Designing a nanobody against an ASCH domain-containing protein

The target is an ASCH domain-containing protein from Erwiniaceae.

Target sequence: MQYLEIVPRLIPAVRNGTKRHTIRWQEGAVRCGPLTYINQQDPSERLVVWVTEVKTMSLSQAADYLGMSAEWPDPIMLAGMREHYPAIELDSAVVIIHHLSPAATQARFDAGDV

Starting nanobody, numbered sequentially along the chain: QVQLVESGGGLVQAGGSLRLSCAASGRTSSRFVRGWFRQAPGKEREFVAAISSSGGRTYYADSVKGRFTISRDNAKNTVYLQMNSLKPEDTAVYYCAAFEFDPGGSYSDMQIYWGQGTQVTVSS

All structures and binding changes here are computed predictions, not measurements.

With Phe101Leu, Ser108Thr and Asp109Tyr in the nanobody's CDR3 loop, predicted binding is essentially unaffected. Leu101 still rests on target Gly80, and Thr108 reaches target His21. Tyr109 trades a salt bridge to target Lys19 for packing on Ala13, Thr18 and Lys19, so gains and losses may cancel. The starting sequence remains the working design.

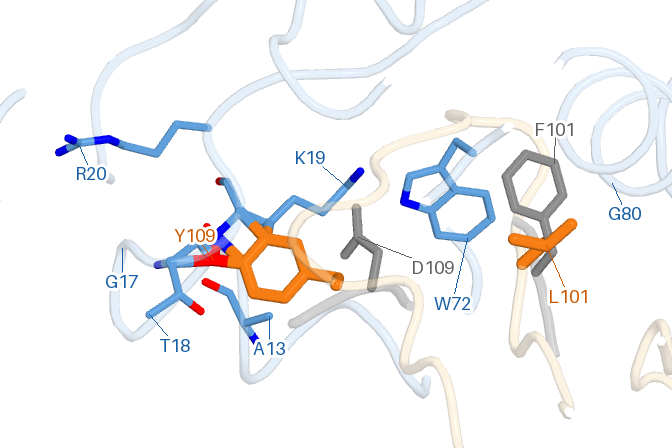
Asp109Tyr and Phe101Leu near target Thr18, Lys19 and Gly80, with old side chains gray, new ones orange and target residues blue. In every panel, a dashed line is a polar contact in that particular model; the description keeps to bonds found in a majority of the models.

Once Phe99Leu, Gly105Glu and Ser106Phe are made in CDR3, the modelled interaction is severely undermined. The swaps remove an aromatic ring from target Ile76 and enlarge two small residues near target Lys19, His21 and Ile23. No reliable pose emerges, so crowding is only a guess.

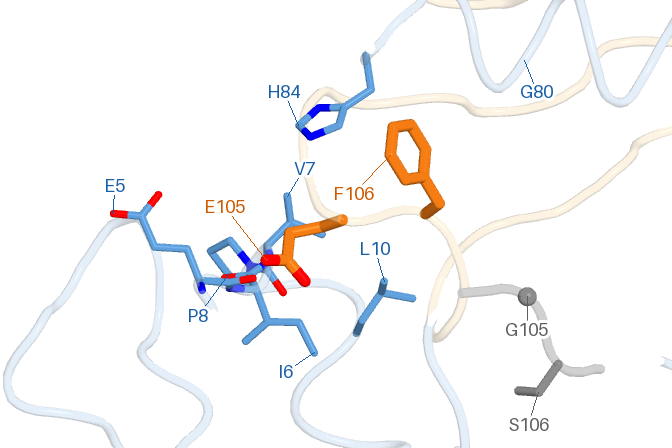
Ser106Phe and Gly105Glu, overlaid on the earlier pose near target Val7, Leu10 and His84.

Combining Phe99Tyr, Tyr107Val and Ser108Pro gives a predicted affinity gain. Tyr99, with its added hydroxyl, keeps target Ile76, gains Trp72 and hydrogen-bonds to the Glu71 backbone. Two previously idle positions also engage the target, Val107 at Thr22 and Ile23, and Pro108 at the hydrophobic Trp72 and Met81. Any of these may help, and all three enter the working design.

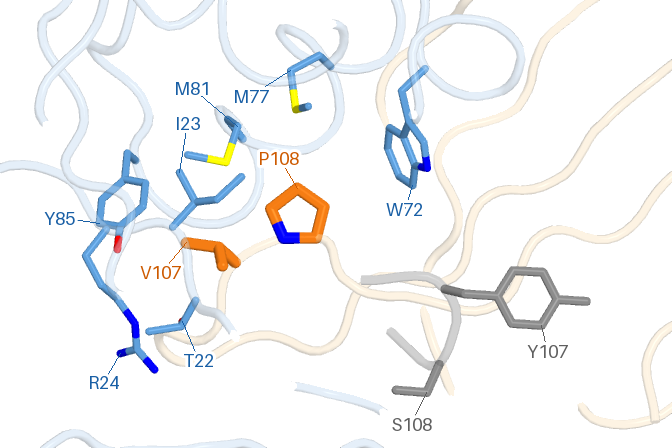
Tyr107Val and Ser108Pro near target Thr22, Ile23, Trp72 and Met81.

In the variant with Val33Arg in CDR1, Ser52Glu in CDR2 and Asp109Asn, predicted recognition is far poorer than in the working design. Val33 had lain against target Ala79 and Glu83, with Ser52 grazing Glu83. Long charged side chains may fit badly there, but no dependable pose is available to check.

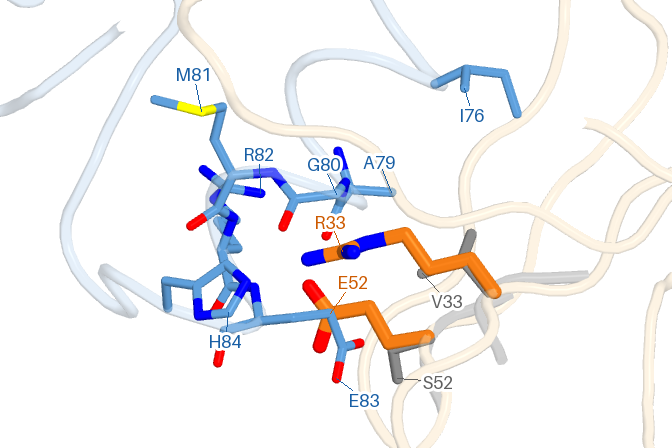
Val33Arg and Ser52Glu, overlaid on the earlier pose near target Ala79 and Glu83.

With Ser52Gly, Gly104Asn and Gly105Glu, predicted binding suffers. Gly52 loses a faint touch on target Glu83, and Asn104 adds little. Glu105 exchanges a backbone hydrogen bond to target Arg24 for a salt bridge to Arg9 and contacts with Leu10 and His84. These look useful, so the contacts alone do not explain the loss.

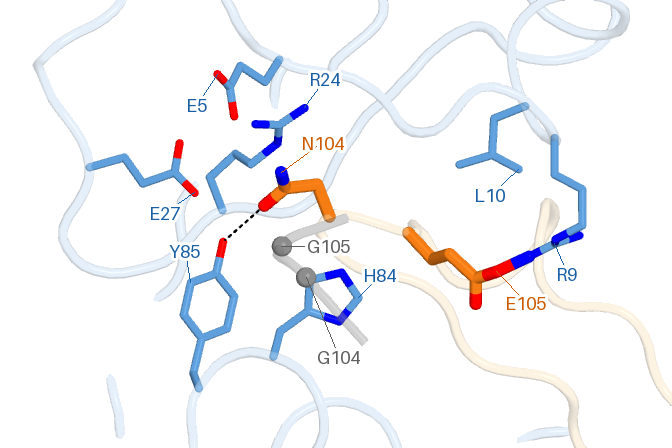
Gly105Glu and Gly104Asn near target Arg9, Arg24 and His84.

Once Tyr99Arg, Gly104Arg and Ser106Val are made, the computed interaction is greatly weakened, and the binder cannot be placed with confidence. Losing the ring that sat on target Trp72 and Ile76 is one plausible cause, and added bulk within CDR3 is another.

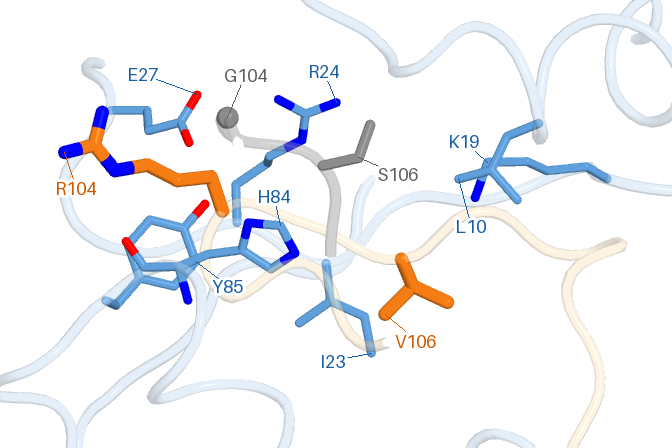
Gly104Arg and Ser106Val, overlaid on the earlier pose near target Leu10, Arg24 and His84.

The variant carrying Ala50Val and Ser53Gly in CDR2, plus Pro108Glu, shows a predicted affinity loss. Val50 gains packing on target Pro75, Ile76 and Ala79, but Gly53 lacks the hydroxyl that bonded to target Glu83. Glu108 pairs with target Lys19 and leaves Met81. Binder Val33 also slips off target Glu83, and binder Phe101 off Trp72, which may outweigh the additions.

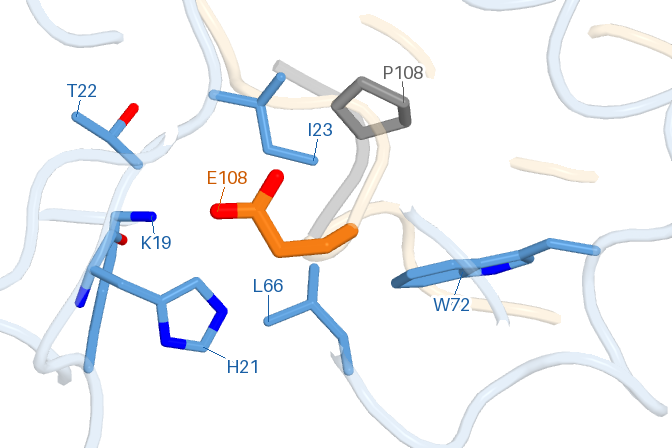
Pro108Glu near target Lys19, His21, Ile23 and Trp72.

In the Ser53Asn, Tyr99Leu and Gly105Trp variant, modelled recognition is poorer. Trp105 finds hydrophobic partners in target Ile23, Met77 and Met81, but Asn53 keeps only the backbone bond to target Glu83. Leu99 holds target Ile76 while losing Glu71 and Trp72, again suggesting that this position benefits from a ring.

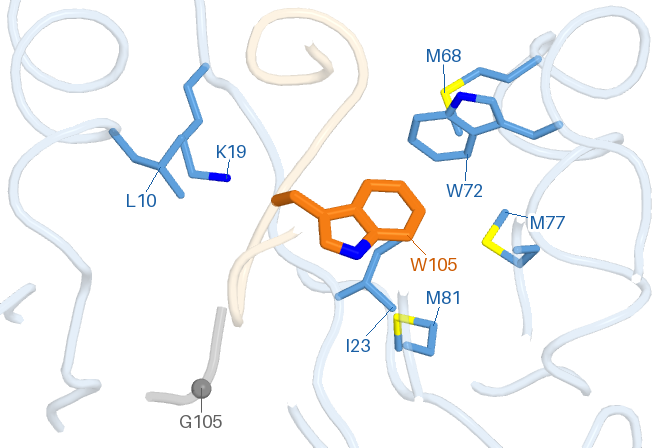
Gly105Trp near target Ile23, Met77 and Met81.

With Ser52Thr, Glu100Tyr and Asp102Asn, predicted binding suffers badly. Thr52 only brushes the target, while the other swaps remove two negative charges beside target Arg9. Tyr100 still lies against that arginine, but neutral Asn102 cannot keep the salt bridge to it, a likely contributor to the drop.

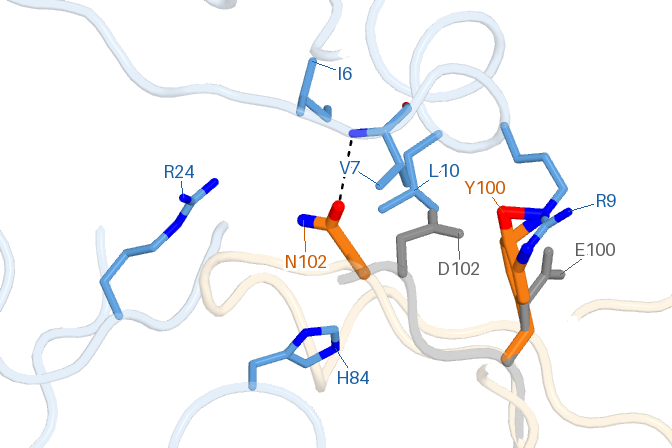
Asp102Asn and Glu100Tyr near target Val7, Arg9 and Leu10.

Once Ser53Tyr, Ser106Arg and Gln111Lys are made, the predicted interaction is undermined. Arg106 forms a salt bridge with target Glu27 but sits close to the positive Arg24, which may offset the benefit. Tyr53 loses the side-chain bond to target Glu83, Lys111 finds no lasting partner, and binder Phe101 leaves target Trp72.

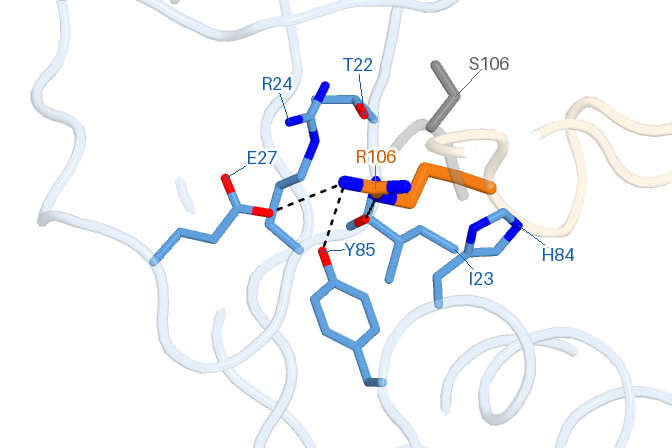
Ser106Arg near target Arg24, Glu27 and Tyr85.

Together, Tyr99Gly, Pro108Leu and Asp109Met bring a large loss of predicted affinity. Gly99 gives up nearly all of tyrosine's hold on target Glu71, Trp72 and Ile76, and Leu108 lacks proline's packing on Trp72 and Met81. Met109 reaches target Trp72, apparently too little to compensate.

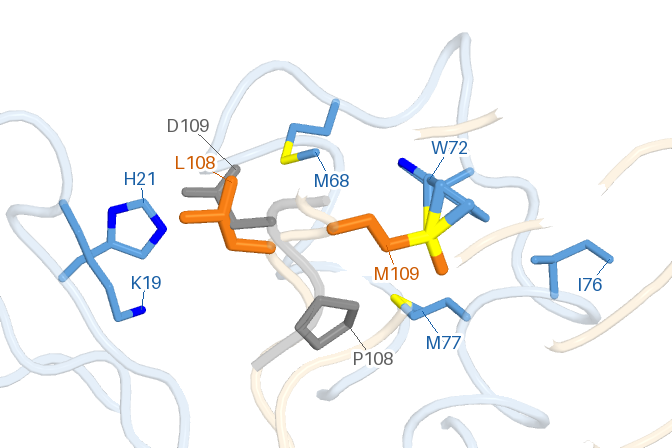
Pro108Leu and Asp109Met near target Lys19, His21 and Trp72.

In the Val33Thr, Ser106Arg and Val107Ala variant, computed recognition falls below that of the working design. Thr33 replaces packing on target Ala79 and Glu83 with a hydrogen bond to Glu83, and the smaller Ala107 loses target Thr22. Arg106 again lands near a positive charge, now target Arg9. Both thinner packing and repulsion could contribute.

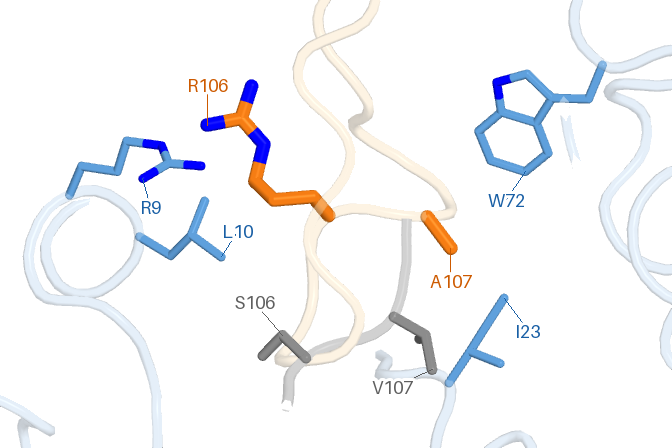
Ser106Arg and Val107Ala near target Arg9, Leu10 and Ile23.

With Pro108Ser, Asp109Arg and Met110Glu, predicted binding improves. Where Asp109 had only skimmed target Arg9 and Leu10, Arg109 lies against Met68 and forms a salt bridge with Glu71. Ser108 trades packing for a backbone hydrogen bond to target Trp72, while Glu110 has no stable contact. The pose shifts, bringing binder Ser106 and Val107 onto target His21, so the benefit may involve the whole loop. All three swaps join the working design.

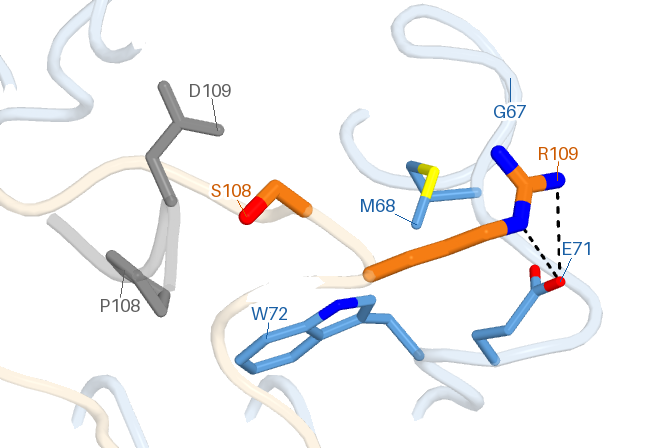
Pro108Ser and Asp109Arg near target Met68, Glu71 and Trp72.

Once Tyr59Ile, Ser106Phe and Gln111Trp are made, the modelled interaction weakens. In CDR2, Ile59 still covers target Leu78 and Ala79 but has no hydroxyl to bond with Arg82. Position 111 moves from target Trp72 to Leu10. Phe106 spreads from target His21 onto Thr18 and Lys19, seemingly without repaying those losses.

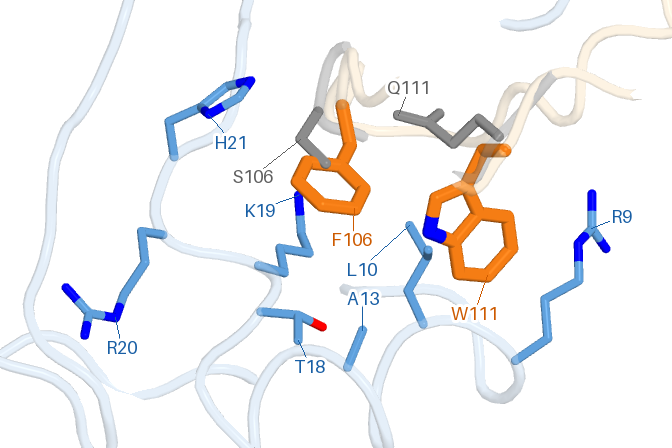
Ser106Phe and Gln111Trp near target Leu10, Thr18, Lys19 and His21.

The Ser53Thr, Tyr59Asp and Asp102Asn variant shows a steep predicted affinity loss. Thr53 preserves the hydrogen bonding to target Glu83, so suspicion falls on the other swaps. Asp59 loses target Leu78, Ala79 and Arg82, and Asn102 again forfeits the salt bridge to target Arg9.

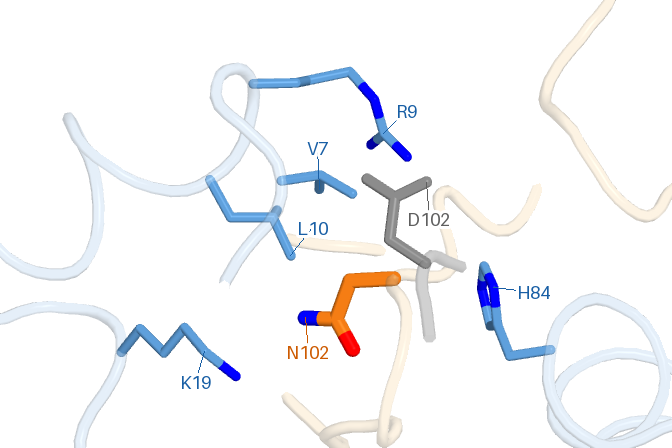
Asp102Asn near target Arg9, Leu10 and His84.

In the Ser53Lys, Gly105Trp and Ser108Val variant, predicted recognition about equals that of the working design, which stays unchanged. Lys53 and Val108 keep their backbone bonds to target Glu83 and Trp72 respectively, and Lys53 packs on Glu83 in place of serine's side-chain bond. Trp105 exchanges a backbone bond with target Ile23 for packing on Trp72 and Met81, perhaps an even trade.

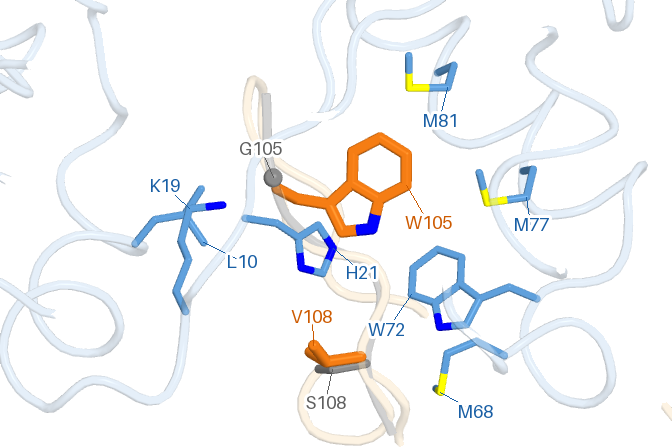
Gly105Trp and Ser108Val near target Trp72 and Met81.

With Ser29Gln, Ser52Lys and Gly104Lys, predicted binding suffers heavily. Gln29 in CDR1 stays clear of the target. Lys52 gains a salt bridge to target Glu83, but binder Val33 loses its seat on Ala79 and Glu83. Lys104 abandons glycine's backbone bonds to target Lys19 and Thr22 and approaches the positive Arg24. Disturbed packing and repulsion are both plausible causes.

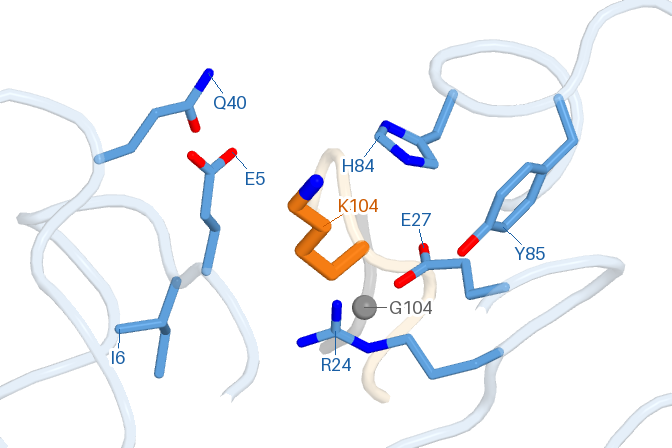
Gly104Lys near target Arg24 and His84.

The best design overall carries Phe99Tyr, Tyr107Val, Asp109Arg and Met110Glu, with position 108 back at serine. It is predicted to bind better than the start, through a confidently modelled interface.

Final sequence: QVQLVESGGGLVQAGGSLRLSCAASGRTSSRFVRGWFRQAPGKEREFVAAISSSGGRTYYADSVKGRFTISRDNAKNTVYLQMNSLKPEDTAVYYCAAYEFDPGGSVSREQIYWGQGTQVTVSS

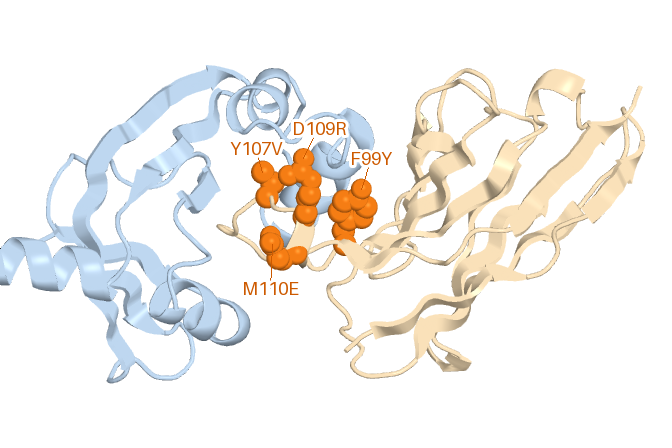
The final complex, with the target pale blue, the binder pale orange and side chains that differ from the start as orange spheres.

The predictions favor a binder that covers the target's Pro75 to His84 helix and the loop before it, though the swaps came in groups and each residue's role is an inference. Binder Val33 and the framework residues Phe37 and Phe47 supply hydrophobic packing, and Tyr59 adds both a ring and a hydrogen bond to target Arg82. Position 99 appears to need an aromatic side chain, with tyrosine engaging target Glu71, Trp72 and Ile76. The favored CDR3 also has a compact hydrophobic valine at 107, acids at 100 and 102 facing target Arg9, and arginine at 109 facing target Glu71.

The predictions also favor keeping binder Gly104 and Ser106 small where CDR3 runs along the target's His21 to Ile23 strand, and keeping serine at 52. Binder positions 53, 105 and 108 accept larger residues in some combinations. The changes to avoid are removing the rings at 59 or 99, neutralizing Asp102, and placing positive charge near target Arg9 or Arg24.